Side-chain swaps in a minibinder against a Paramecium RanBD1 domain

The site on this RanBD1 domain-containing protein from Paramecium mixes aromatic and aliphatic side chains with hydroxyls, charges and exposed backbone. A binder has to cover the greasy parts without leaving buried polar groups short of partners. All structures and binding outcomes here are computed predictions, and none comes from an experiment.

Target sequence: MDPHGDDDEQVGDDYNPEQEVFVGEGQATLPQLPVQTGEENDEEVAKFRAKIYRFADAQWKERGVGDMKFLKNKQTNKIRLLMRQDKTGKLIANHFITAQEGFCKLSQLKTADKSWIWTCYDASDEQPKVWQLCVRFTSPEEVERFKTEFEKAYDSNKALQEEVPKNE

Starting binder, 86 residues: GEEEEEEEVKEFFEELEELKKNAPPEELATAVQDLLNRVMERMIYNEGGGSGERRREFQELLRRLAKILRKIALEFEEEEEEEEEQ

Here is the predicted structure of the unmutated complex.
């Protein structure tokens, strides 16, 4: 009964259904949050060199520069966007590319032809929140590739929701 | 309960309409972003049955708020860092 091999039975309460108690029915408690920030259970399906901004206080504030990765969870097949800042490794974007209406829909600034913006439920800070993110690239090829891969991830996640409906 | 959720959704829609009519431009972006976060938080805690009328109303409200905020954000330009060369 000791410290080894006894993780879920004694710590099963950390997976307790407190969130389900809030909602009652439970199956519609989405949107989901990224479960982990580590990459051990993920497959990298795309990577981009990017700079991102976050919309706050009526302005676009630079959030950081680094490698932005699209990661598919090997168990659930859900795809999230993960980005860490160069040098520090600080998490600066971490959210599923969700199929919820209004979220993760790309728009392009007319005056900034190398950018995409979207709404997401991001967990890179300690408290998950809805943010507008902007990504900027240095080349038109990367702009188009991002759109292609982002919409592929969106469609993939959407198909998963239709297969496992209402577990949310 | 469901009656409280219905009233709450109506209040969110009313708040949105008031913001669109009355908020100064600089305040509008912040207010819409705050409302969007509050609506999302309530949707997470209040899902009462996946396909109900209430769920559709929350989703519609989220869609409108995200669209409005995206339109507002499109009017702003990214600020360039002066130290990029450094």
């Amino acid at each position: 009964m000791d410290p080894h091999g006894d993780d879920d039975e004694q710590v099963g309460d950390d997976y307790n259904p407190e969130q389900e108690v809030f909602v009652g029915e439970g199956q519609a408690t989405l949107p989901q949050l990224p479960v982990q920030t580590g990459e051990e259970n993920d497959e990298e399906v795309a990577k981009f060199r990017a700079k991102i901004y976050r919309f706050a206080d009526a302005q676009w504030k630079e959030r950081g520069v680094g490698d932005m990765k699209f990661l598919k969870n090997k168990q659930t097949n859900k795809i999230r966007l993960l980005m860490r800042q160069d040098k520090t490794g600080k998490l600066i974007a971490n959210h599923f590319i969700t199929a919820q209406e209004g979220f993760c829909k790309l728009s392009q600034l007319k005056t900034a032809d190398k950018s995409w913006i979207w709404t997401c439920y991001d967990a890179s800070d300690e408290q998950p929140k809805v943010w507008q993110l902007c990504v900027r690239f240095t080349s038109p090829e990367e702009v188009e590739r991002f759109k292609t891969e982002f919409e592929k991830a969106y469609d993939s996640n959407k198909a998963l929701q239709e297969e496992v409906p209402k577990n949310e | 309960g469901e009656e409280e959720e219905e009233e709450e959704v109506k209040e969110f829609f009313e708040e949105l309409e008031e913001l669109k009519k009355n908020a100064p431009p600089e305040e509008l972006a912040t207010a819409v972003q705050d409302l969007l976060n509050r609506v999302m938080e309530r949707m997470i805690y209040n899902e009462g049955g996946g396909s109900g009328e209430r769920r559709r109303e929350f989703q519609e409200l989220l869609r409108r708020l995200a669209k409005i905020l995206r339109k507002i954000a499109l009017e702003f330009e990214e600020e360039e860092e002066e130290e990029e060369e450094q």

The binder meets the target through its second and third helices. Swaps always name binder residues, and each variant is built on and compared with the best design so far.

The first variant, E77F, replaces a helix 3 glutamate that hydrogen-bonds to target T111. Predicted binding is stronger, and the swap is kept. The binder shifts, and F77 lies against target W60, L109, I117, C134 and R136. This largely hydrophobic patch probably suits a ring better than a carboxylate.

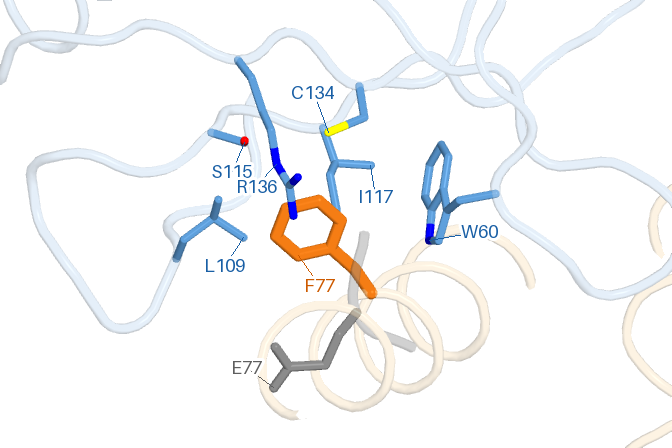
E77F near target W60, L109, I117 and C134, with the old side chain gray, the new one orange and target residues blue. Each close-up shows one of several predicted models, with close polar atoms joined by dashes; the text follows the consensus of the predictions, so the two can differ.

Q59M/R70Q/L74V alters more of helix 3. Binder Q59 touches target A28 and bonds to the T29 backbone, R70 bonds to target S107, and L74 rests on target L109 and I117. This variant is far more likely to bind, by the model, and all three swaps carry forward. Q70 keeps the S107 bond and adds bonds to the target's T119 side chain and K105, I117 and T119 backbone. V74 retains leucine's partners, while M59 grazes target Q100. The glutamine amide, both donor and acceptor, is a plausible source of the gain, though no swap is isolated.

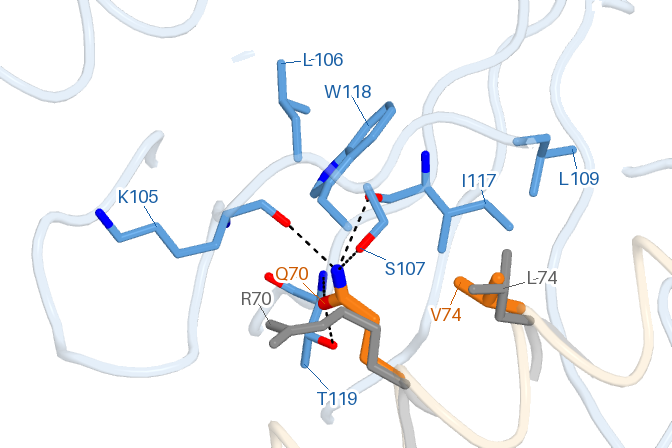
R70Q and L74V with target K105, S107, L109, I117 and T119.

Q70K puts an amine in place of the amide at the center of that network. The swap is expected to hurt and is dropped. Lysine still bonds to target S107 and the K105 backbone but loses I117 and T119, probably because it is longer and can only donate hydrogen bonds.

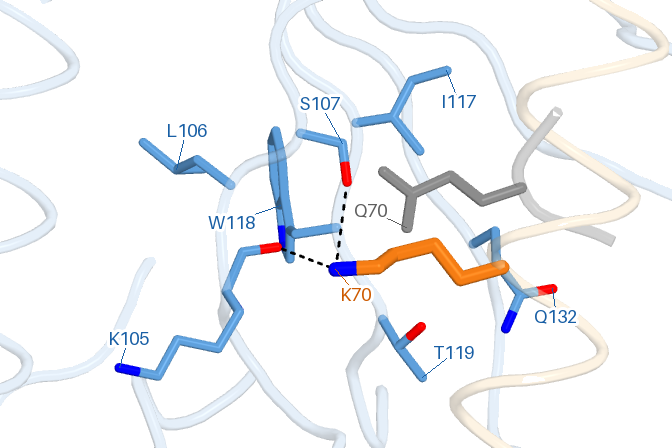
Q70K with target K105, S107, I117 and T119.

In A29Q/L36M/A73G, the outgoing A29 touches target F55 and A58, L36 touches target V130, and A73 sits against target F55, W60 and Q132. Predicted binding is weaker, so the variant is set aside. Q29 trades A58 for a bond to target Q132 and M36 adds target F103, but G73 keeps only its backbone bond to W60. Glycine may cost both packing and helix stability, although the other swaps could share the blame.

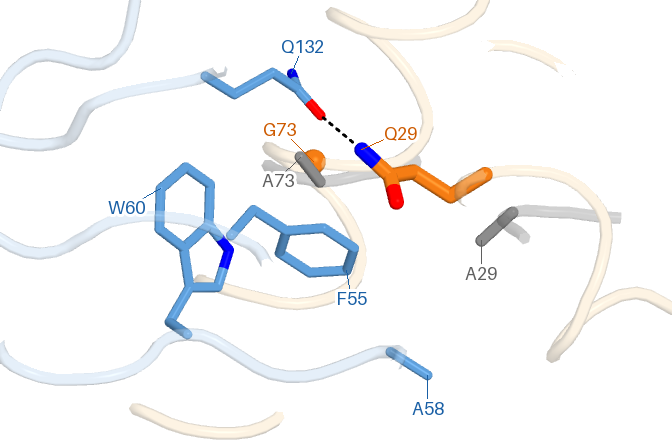
A73G and A29Q with target F55, A58, W60 and Q132.

E85I changes a glutamate near the end of helix 3 that has no lasting target contact. The prediction is essentially unchanged, and E85 stays. Isoleucine finds no partner either.

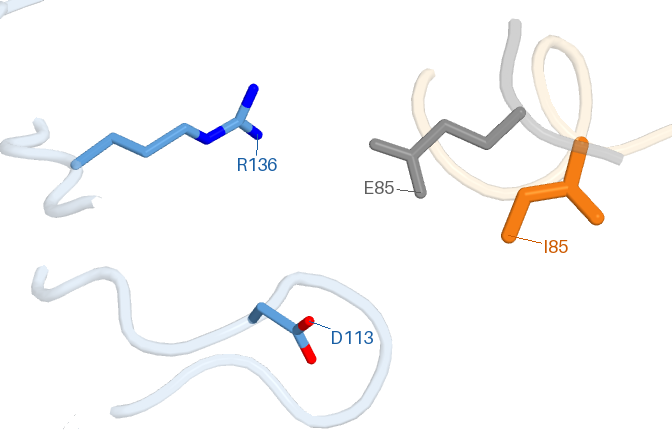
E85I with target D113 and R136.

E47R/R54V/L69A replaces two residues without steady contacts, E47 and R54, and a leucine that leans on target Q132. By the model, the variant is more likely to bind, and it becomes the best design so far. R47 in helix 2 brushes target F22 and G26, V54 remains unengaged, and A69 only skims Q132. Elsewhere, binder Q33 gains a bond to Q132 and binder E26 meets target A58. The smaller alanine may make room around Q132, and arginine may suit the target's acidic N-terminal stretch, but their effects cannot be separated.

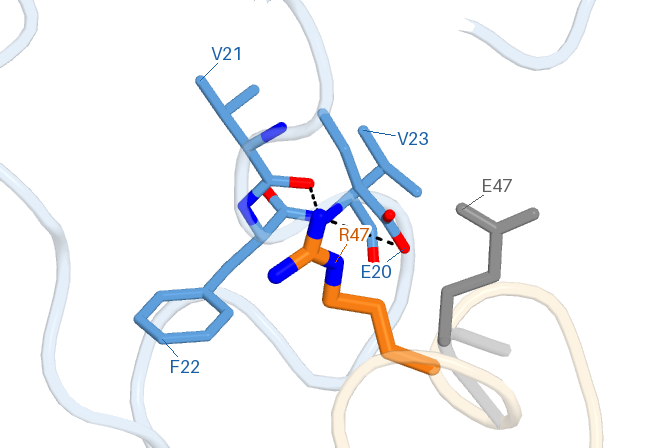
E47R with target E20, V21, F22 and V23.

E18R/R55W/F76A spans helices 1 and 3. E18 has no steady partner, R55 grazes target G26, and F76 covers target F55 and A58. Predicted binding holds level, and the swaps are not adopted. W55 reaches target L30, while A76 keeps F55 but loses A58. A gain may offset a loss, or neither may matter much.

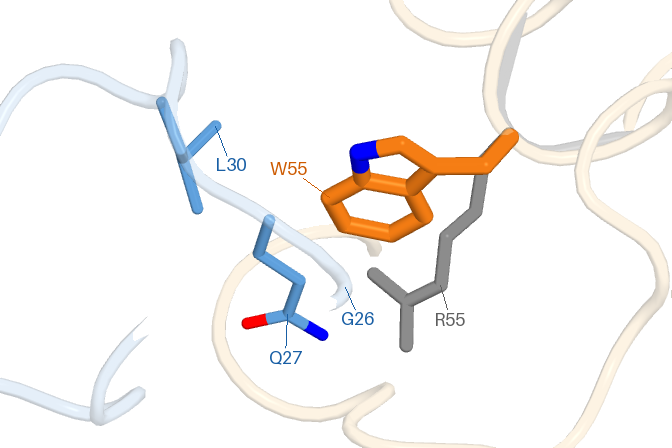
R55W with target G26, Q27 and L30.

L62Y enlarges a helix 3 leucine that rests against target F103. Predicted binding is far weaker, and leucine is retained. The binder moves, with Y62 lying against target F55 and bonding to Q132, while binder N37 and I44 lose their packing on target K129, V130 and Y121. The bulkier, polar-tipped ring apparently does not fit leucine's space.

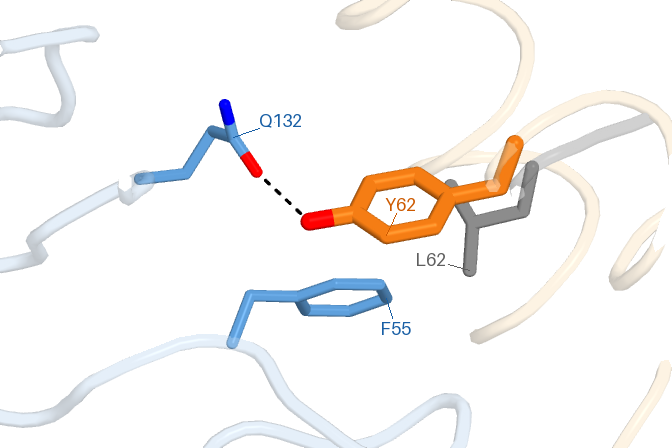
L62Y with target F55 and Q132.

G48K adds a side chain to a loop position with no regular target contact. It is expected neither to help nor to hurt and is left out. Lysine makes only glancing contact with target D6 and D7, probably too little for a useful charge pair.

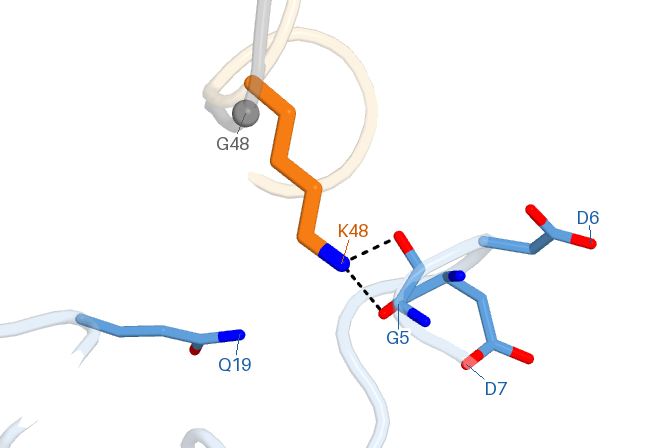
G48K with target G5, D6, D7 and Q19.

Q33K replaces the helix 2 glutamine that bonds to target Q132. The model finds binding about as likely as before, and Q33 stays. Lysine bonds to the target's F55 backbone and touches W131, which may make up for the lost bond.

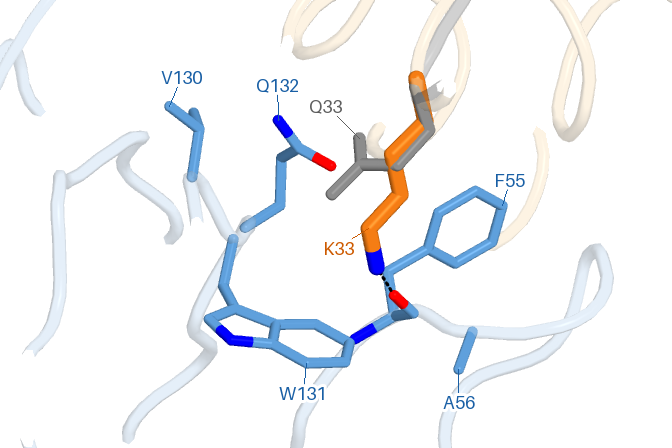
Q33K with target F55, W131 and Q132.

N37V changes a helix 2 asparagine that lies against target K129 and V130 and bonds to the V130 backbone. The swap is expected to hurt badly and is discarded. Valine makes no lasting contact, the binder shifts, and binder E26, Q33 and L36 lose contacts too. The amide-to-backbone bond, which valine cannot supply, likely holds this helix in place.

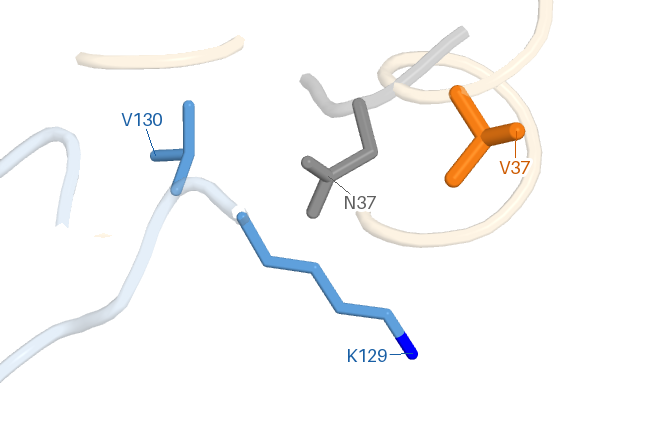
N37V with target K129 and V130.

R55W now appears alone, replacing the arginine that grazes target G26. Predicted binding is about the same, so R55 remains. Tryptophan touches target L30 and bonds to the A28 backbone, suggesting that extra contacts at this edge are worth little.

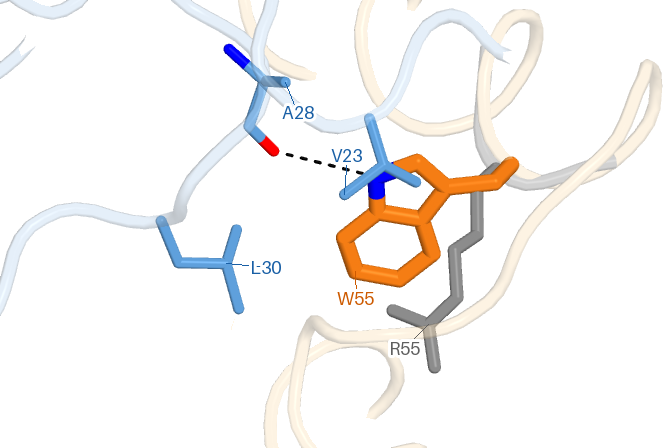
R55W with target V23, A28 and L30.

E85Y returns to the end of helix 3, where glutamate now brushes target T111. No real change in binding is predicted, and the swap is not kept. Like isoleucine, tyrosine has no steady partner, as expected for a position on the fringe of the interface.

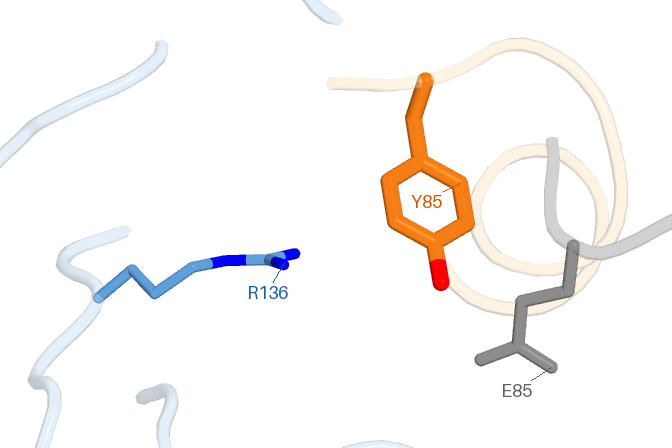
E85Y with target R136.

In E8A/R47Q/E85G, the outgoing E8 in helix 1 has no steady contact, R47 lightly touches target F22 and G26, and E85 skims target T111. The variant is far less likely to bind, by the model, and is rejected. Q47 grazes target V21 and V23, while A8 and G85 engage nothing. The binder shifts, losing the bonds from its Q33 to target Q132 and its N37 to target V130. The faint contacts of the swapped residues do not explain so large a loss.

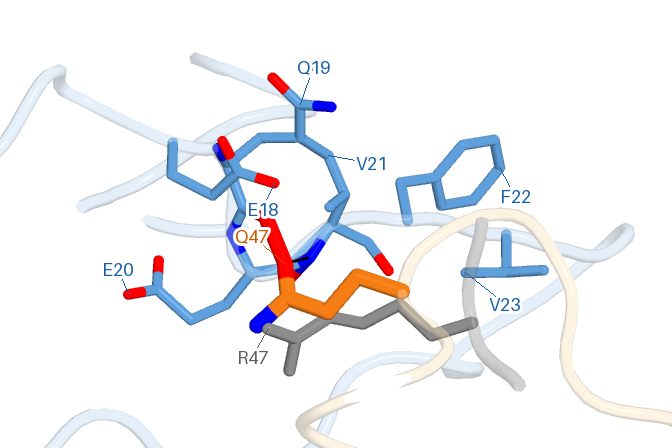
R47Q with target E18, E20, V21, F22 and V23.

E26N shortens and neutralizes a helix 2 residue that rests on target A58. Predicted binding is much the same, and E26 stays. Asparagine scarcely reaches A58, so that contact seems dispensable.

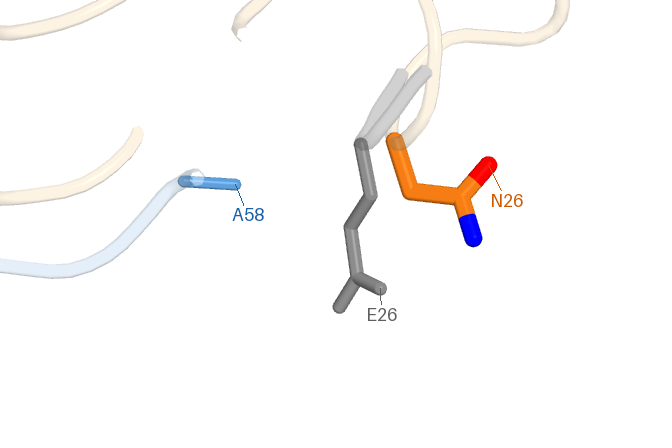
E26N with target A58.

The best design overall carries E47R/R54V/Q59M/L69A/R70Q/L74V/E77F. Its predicted binding is far stronger than that of the starting design, and its interface is modelled with confidence.

Final sequence: GEEEEEEEVKEFFEELEELKKNAPPEELATAVQDLLNRVMERMIYNRGGGSGEVRREFMELLRRLAKIAQKIAVEFFEEEEEEEEQ

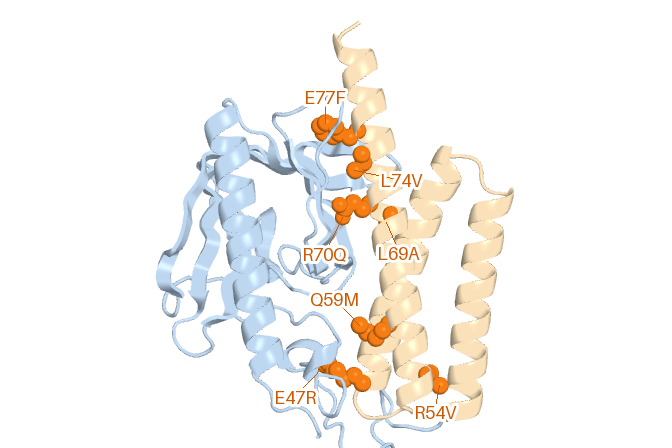
The final complex, with the target pale blue, the binder pale orange and side chains that differ from the start as orange spheres.

The predictions favor a binder that pairs neutral amides with the target's backbone: N37 with target V130, and Q70 with target K105, I117 and T119. Around these they favor well-fitted hydrophobic side chains, with an aromatic F77 by target W60, L109 and I117, and L62 on target F103. Binder M40 on target F103, Y121 and V130 and the salt bridge from binder R63 to target E101 are present in both the starting and final designs but untested.

Evidence from combined swaps supports, less firmly, alanines at binder positions 29, 69 and 73, valine at 74 and arginine at 47. Positions 26, 33, 48, 55 and 85 tolerate the single swaps tried without predicted benefit. The changes to avoid are tyrosine at 62, valine at 37 and lysine at 70, and possibly glycine at 73.